The starting design is a 93-residue minibinder that lies along the N-terminal strand of its target, a bacterial HTH cro/C1-type domain-containing protein, and rests its sheet against the neighbouring helices.

Target: MAKFAPFDAADYLDDEETIAEYITAALEDPNPDVFFTAVRDVARARGMAQLAKDAGLGRESLYKVLTPGAKPRYDTMLKLLHALGVKLSASPVHS

Starting design: MSIKEALEEARLYLASNPPPDVVWAVELEVKNPEAVIRSLGGKVRPNVPMIFNGLRIFIPVKKKIVNVVVDSLDQLEDVEKFLLKVIEIEKSQ

Structure prediction before any mutation:
């Protein structure tokens, strides 16, 4: 059984481990818009108002950051990831 | 509906030049998403978006579906090929 439907990954992001895996996979894509799309999906699942509060951002600032095509500052992204319960780590490119 | 019918809906929608702010996918029901993932050779993980052969796919194992994002008319042949592969994997289980 198949269907063509709006895809909203927020409907599937129901625990922190799944959220971290989703963001990790999005970061592996060379197109940074894939990463920003994943963050938006998670933000919608969490609640935009609550996420802005937890990240220490104004609600208008959060909506701007998550607008398609936006290029937010890295320090802003760290605040968002921390509020989402996500920690970044690095691996050597030459492994 | 069938894979062909879902892809025809996708074709008609994309041909209308829709606003790009909503993402759409073809969803295929599967009985054993873990077996599908294993048969795809370790390049696809459950519960996260993956790039497989240029397609963005998402296999939420709790929902027993395989999603393939459809961004353009150019992808429809590859989407169909991928979904038919998933069906063959399930028939072989």
């Amino acid at each position: 059984m198949a269907k063509f439907a709006p895809f909203d990954a927020a409907d599937y992001l129901d625990d922190e481990e799944t959220i971290a895996e989703y963001i990790t996979a999005a970061l592996e894509d060379p197109n940074p818009d894939v990463f920003f799309t994943a963050v938006r999906d998670v933000a919608r699942a969490r609640g935009m108002a609550q996420l802005a509060k937890d990240a220490g951002l104004g609600r208008e600032s959060l909506y701007k950051v998550l607008t398609p095509g936006a290029k937010p500052r890295y320090d802003t992204m760290l605040k968002l990831l921390h509020a989402l319960g996500v920690k970044l780590s690095a691996s050597p490119v030459h492994s | 509906m069938s894979i062909k019918e879902a892809l025809e809906e996708a074709r008609l929608y994309l041909a209308s030049n829709p606003p790009p702010d909503v993402v759409w996918a073809v969803e295929l029901e599967v009985k054993n998403p873990e077996a599908v993932i294993r048969s795809l050779g370790g390049k696809v993980r459950p519960n996260v978006p993956m790039i497989f052969n240029g397609l963005r796919i998402f296999i939420p194992v709790k929902k027993k579906i395989v999603n393939v994002v459809v961004d353009s008319l150019d992808q429809l042949e590859d989407v169909e090929k991928f979904l038919l592969k998933v069906i063959e994997i399930e028939k072989s289980q």

Binder strand 1 and nearby loops form backbone hydrogen bonds along target M1 to F7. Binder helix 1 covers target F4, while strands 2 to 4 meet target F7, Y12 and Y22. All structures and outcomes here are computed predictions rather than measurements. Residues belong to the binder unless marked as the target's, and "the parent" is the best design so far.

## Variant 1

Q: E9 touches target F4, while V23 and V69 touch target F7. How do E9F, V23Y and V69F affect affinity?

A: Predicted affinity falls sharply, and no reliable pose emerges. Two larger rings may crowd target F7.

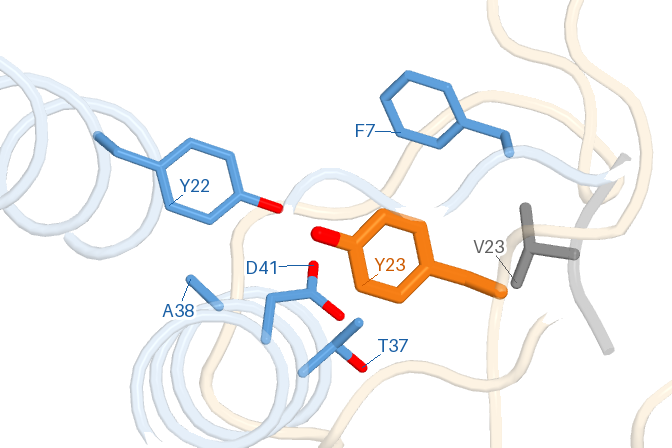
V23Y overlaid near target F7 and Y22, with the old side chain gray, the new orange and target residues blue. These views use one predicted model apiece and draw its polar contacts as dashes; the text follows the consensus of the predictions, so the two can differ.

## Variant 2

Q: A6 in helix 1 meets target A2 and K3, and P60 in strand 3 meets target Y12. Weaker or stronger with A6F and P60M?

A: Weaker, by prediction, with no dependable pose. Either bulkier side chain may fit poorly.

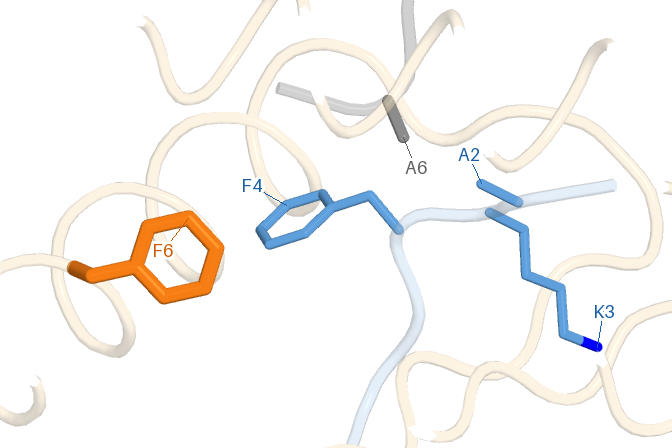
A6F overlaid near target A2, K3 and F4.

## Variant 3

Q: E29 in strand 1 lies against target M1, their backbones hydrogen-bonded. Would E29D mature affinity?

A: No, it erodes predicted affinity and leaves placement uncertain. The charge is unchanged, so glutamate's length or greater strand preference probably matters.

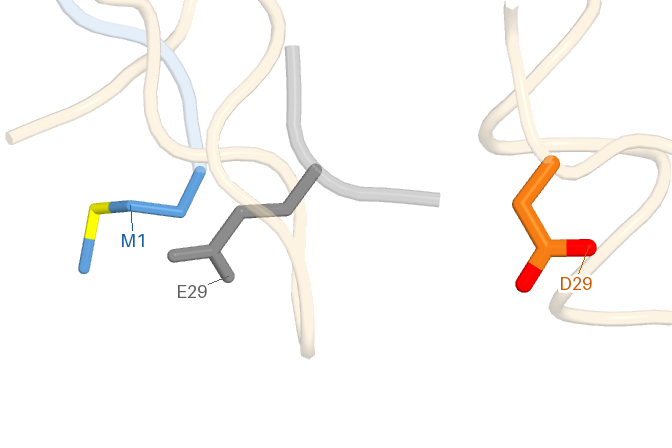
E29D overlaid near target M1.

## Variant 4

Q: V48 in strand 2 contacts target E21 and A25, and N67 in strand 4 contacts target F7. What do V48T and N67H do to affinity?

A: No discernible effect is predicted. T48 meets target T18, and H67 keeps target F7. Gains elsewhere, including an R45 salt bridge to target E21, may offset P60 and K63 leaving target Y12.

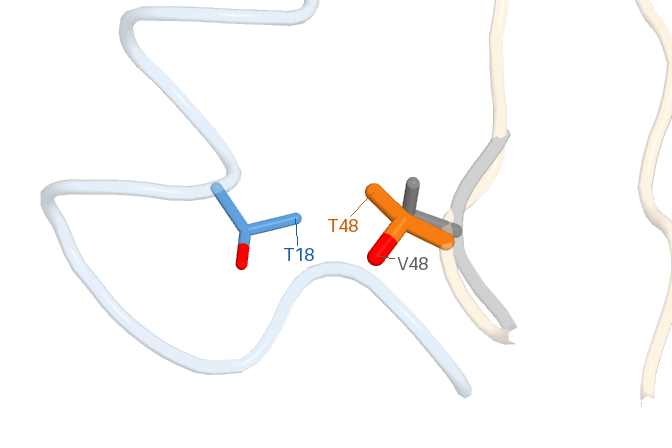
V48T beside target T18.

## Variant 5

Q: I3 grazes target A2, E27 forms a salt bridge with target K3, and E29 pairs with target M1. Weaker or stronger with I3Y, E27I and E29V?

A: Much weaker in the model, without a settled pose. Isoleucine cannot form that salt bridge, which may contribute.

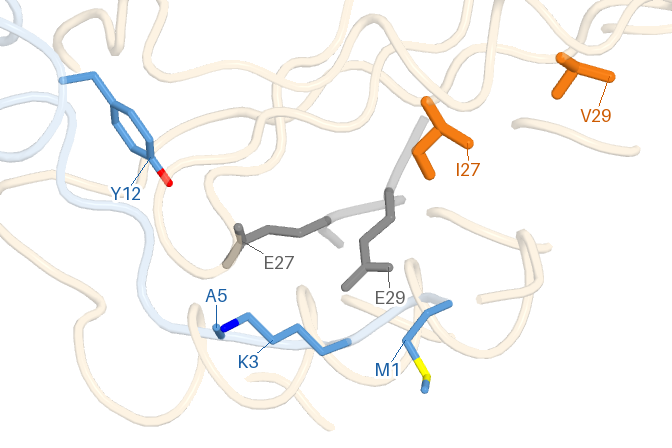
E27I and E29V overlaid near target M1 and K3.

## Variant 6

Q: Loop residue R45 and nearby N47 brush target E21, while V48 rests on target E21 and A25. Would R45H, N47S and V48L mature affinity?

A: No, they severely erode predicted affinity. There is no trustworthy pose to explain why.

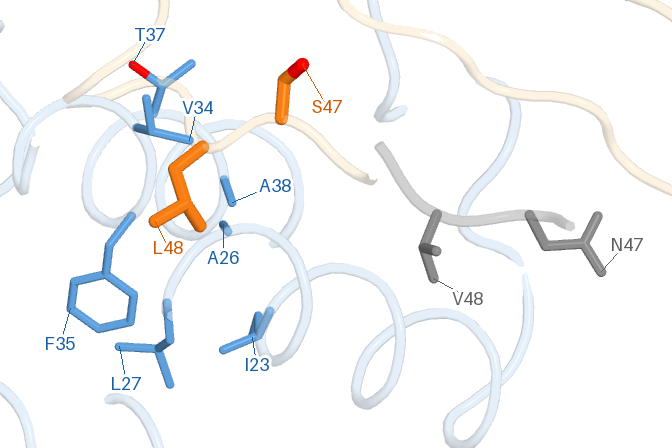
V48L and N47S overlaid near target A26 and V34.

## Variant 7

Q: E9 and Y13 in helix 1 cover target F4, and V22 skims target P6. How do E9F, Y13F and V22A affect affinity?

A: Computed affinity decreases, and the pose is uncertain. Extra hydrophobicity around target F4 is apparently not enough to help.

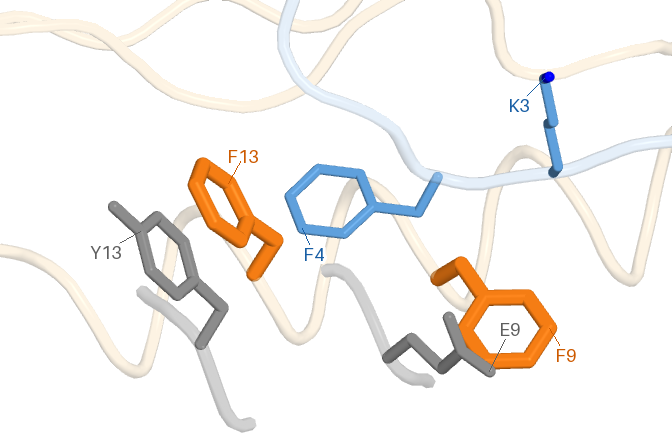
Y13F and E9F overlaid near target K3 and F4.

## Variant 8

Q: Y13 touches target F4, E27 pairs with target K3, and F58 in strand 3 contacts target F7 and Y12. Weaker or stronger with Y13R, E27R and F58G?

A: Weaker, as modelled, with no reliable placement. Losing two aromatic side chains is a plausible cause.

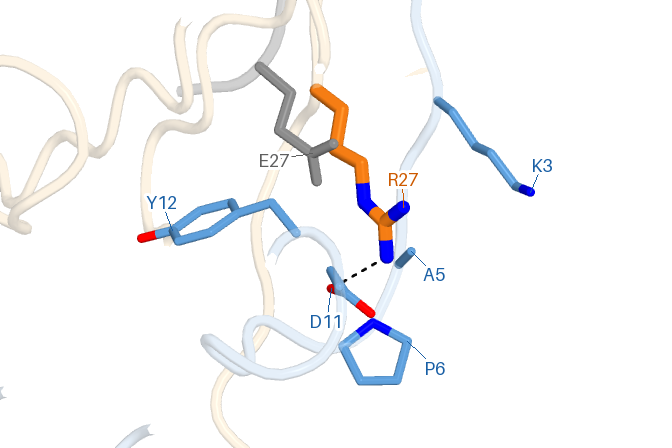
E27R near target K3 and A5.

## Variant 9

Q: In strand 1, W24 lies over target F4, A5 and P6, and E27 salt-bridges target K3. Would W24Y and E27R mature affinity?

A: Yes, predicted affinity improves, and both edits carry forward. Y24 keeps the same contacts, so a smaller ring seems sufficient. R27 retains the backbone bond but puts positive charge beside target K3. N47 gains a hydrogen bond to target E21, though the contacts do not clearly explain the improvement.

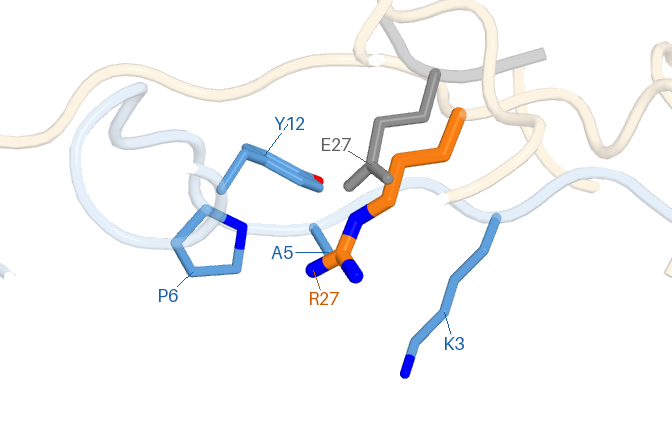
E27R beside target K3, A5 and P6.

## Variant 10

Q: In this parent, loop residue R45 forms a salt bridge with target E28. What does R45G do to affinity?

A: Predicted affinity rises greatly, making this the parent. G45 has no lasting contact, but I51 gains target A25 and A26, and P49 gains target T18, while N47 and V48 lose contacts. Glycine may let strand 2 resettle into hydrophobic packing worth more than the salt bridge.

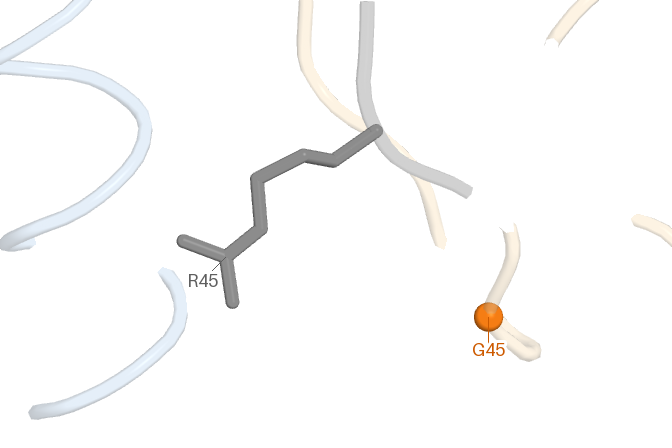
R45G, with no target residue close enough to draw.

## Variant 11

Q: I51 in strand 2 nestles among target Y22, A25, A26, D29 and V34, and V69 touches target F7. Weaker or stronger with I51F and V69Y?

A: Much weaker, by prediction. Y69 keeps target F7, but F51 loses target Y22 and D29, and other packing slips. The rings may be too bulky to sit closely.

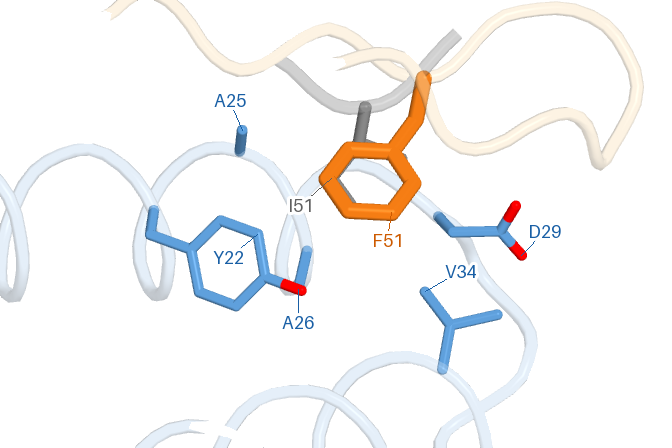
I51F among target Y22, A25, A26 and V34.

## Variant 12

Q: F58 sits among target F7, Y12, L13 and Y22. Would F58E mature affinity?

A: No, predicted affinity drops steeply, and no convincing pose remains. Replacing a ring with a charge in this hydrophobic cluster probably sacrifices packing and makes burial costly.

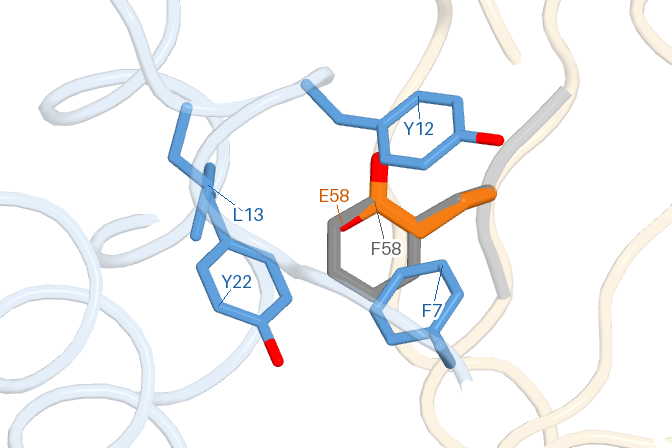
F58E overlaid among target F7, Y12, L13 and Y22.

## Variant 13

Q: I3 in helix 1 grazes target A2, and N47 now contacts target Y12. How do I3W and N47M affect affinity?

A: Modelled affinity is about the same. Both positions keep their contacts, and N67 adds packing against target Y12. The extra hydrophobic surface probably finds little to cover.

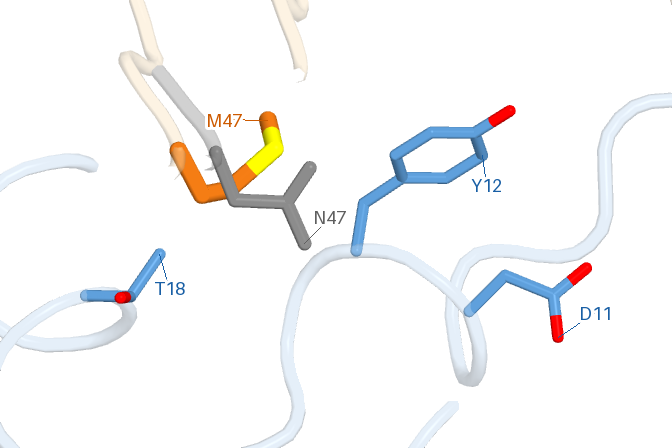
N47M near target D11, Y12 and T18.

## Variant 14

Q: V22 skims target P6, and N47 meets target Y12. R56 in strand 3 touches target Y22 and T37 and salt-bridges target D41. Weaker or stronger with V22T, N47H and R56F?

A: Far weaker in the model. T22 still skims target P6, H47 leaves target Y12, and F56 meets target F7 and Y22. Losing the salt bridge, plus hydrogen bonds from G54 and N67, may explain the drop.

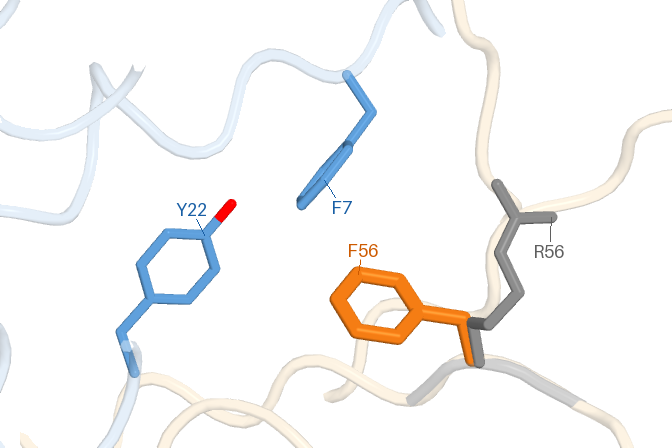
R56F beside target F7 and Y22.

## Variant 15

Q: A25 in strand 1 pairs with target A5 and touches target F7, while I65 brushes target Y12. Would A25R and I65V mature affinity?

A: No, predicted affinity stays flat. R25 adds packing against target A5 and a hydrogen bond to the backbone of target P6, while V65 lacks steady contact. Immobilizing arginine may cancel those gains.

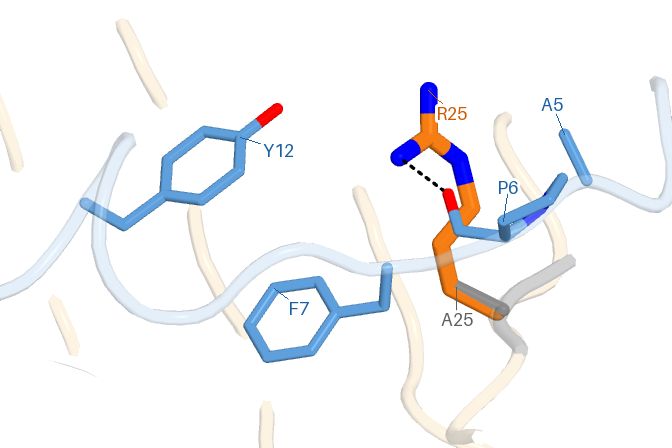
A25R beside target A5, P6 and F7.

## Variant 16

Q: R27 pairs with target K3 despite their like charges, M50 grazes target Y22, and V66 has no lasting contact. What do R27E, M50F and V66I do to affinity?

A: No clear change is predicted. E27 restores the salt bridge and M1 regains target K3, while F50 and I66 make no steady contact. The contacts leave the flat result unexplained.

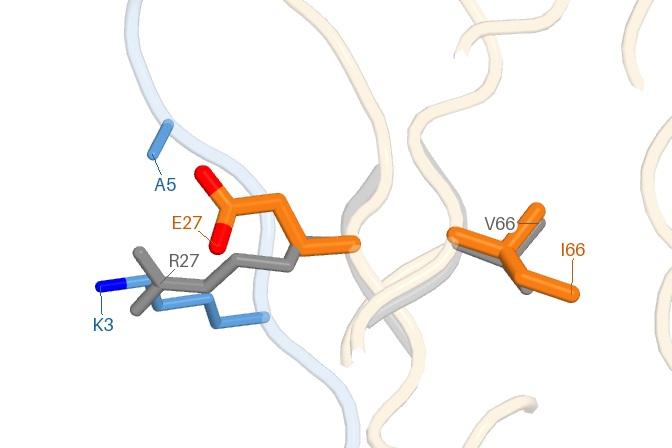
R27E and V66I, with target K3 and A5.

## Variant 17

Q: V23 and E29 form backbone bonds with target F7 and M1 respectively, and R56 salt-bridges target D41. Weaker or stronger with V23G, E29D and R56M?

A: Much weaker, as computed, with placement unresolved. E29D is already unfavorable alone, glycine may loosen the strand pairing, and methionine cannot keep the salt bridge.

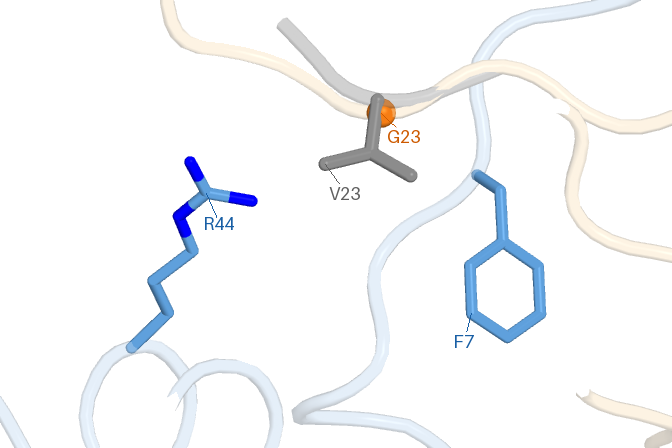
V23G overlaid near target F7 and R44.

## Variant 18

Q: R27 sits beside target K3, M50 grazes target Y22, and P60 rests on target Y12. Would R27E, M50F and P60N mature affinity?

A: Yes, predicted affinity improves, and all three are kept. E27 restores the salt bridge, F50 and N60 retain their predecessors' contacts, and N47 and P49 gain target D11 and L13 respectively, though some other contacts fade. Comparison with variant 16 suggests that replacing proline relaxes strand 3, but that variant also carries V66I, so P60N is not isolated.

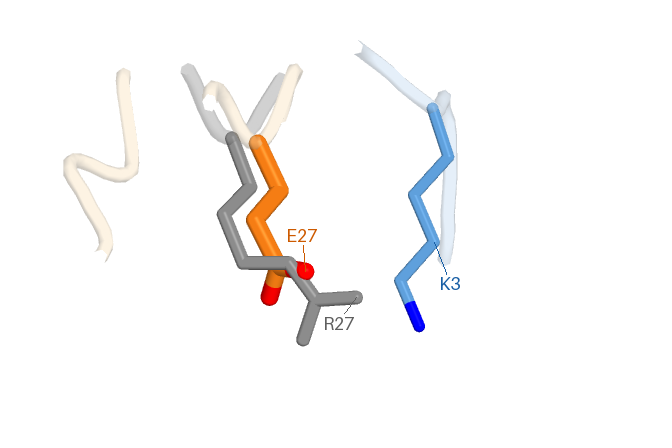
R27E beside target K3.

## What this target wants

Variant 18 is the overall best, with far stronger predicted binding than the start. Its net edits are W24Y, R45G, M50F and P60N.

Final design: MSIKEALEEARLYLASNPPPDVVYAVELEVKNPEAVIRSLGGKVGPNVPFIFNGLRIFINVKKKIVNVVVDSLDQLEDVEKFLLKVIEIEKSQ

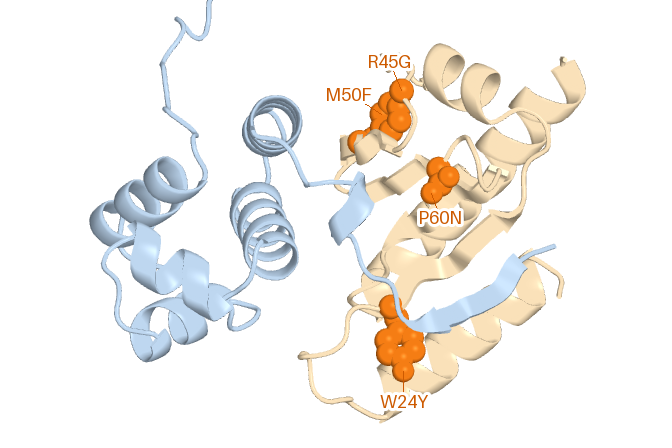
The final complex, with the target pale blue, the binder pale orange and side chains that differ from the start as orange spheres.

The predictions favor a binder that pairs with the target's N-terminal strand through the backbones of positions 1, 23, 25, 27 and 29, with helix 1 and an aromatic residue at 24 covering target F4. Position 29 prefers glutamate to aspartate. Glutamate at 27 complements target K3, although arginine is tolerated.

Across the sheet, they favor phenylalanine at 58 among target F7, Y12, L13 and Y22, and glycine at 45, which appears to let isoleucine at 51 reach target A25 and A26. Evidence from combined edits, which is less certain, supports arginine at 56 facing target D41, asparagine at 60 and compact valines at 23 and 69.

They disfavor a negative charge at 58 and combinations that put large rings at 23, 51 or 69. Extra contacts alone do not assure better predicted binding: the largest gain comes from giving up a salt bridge.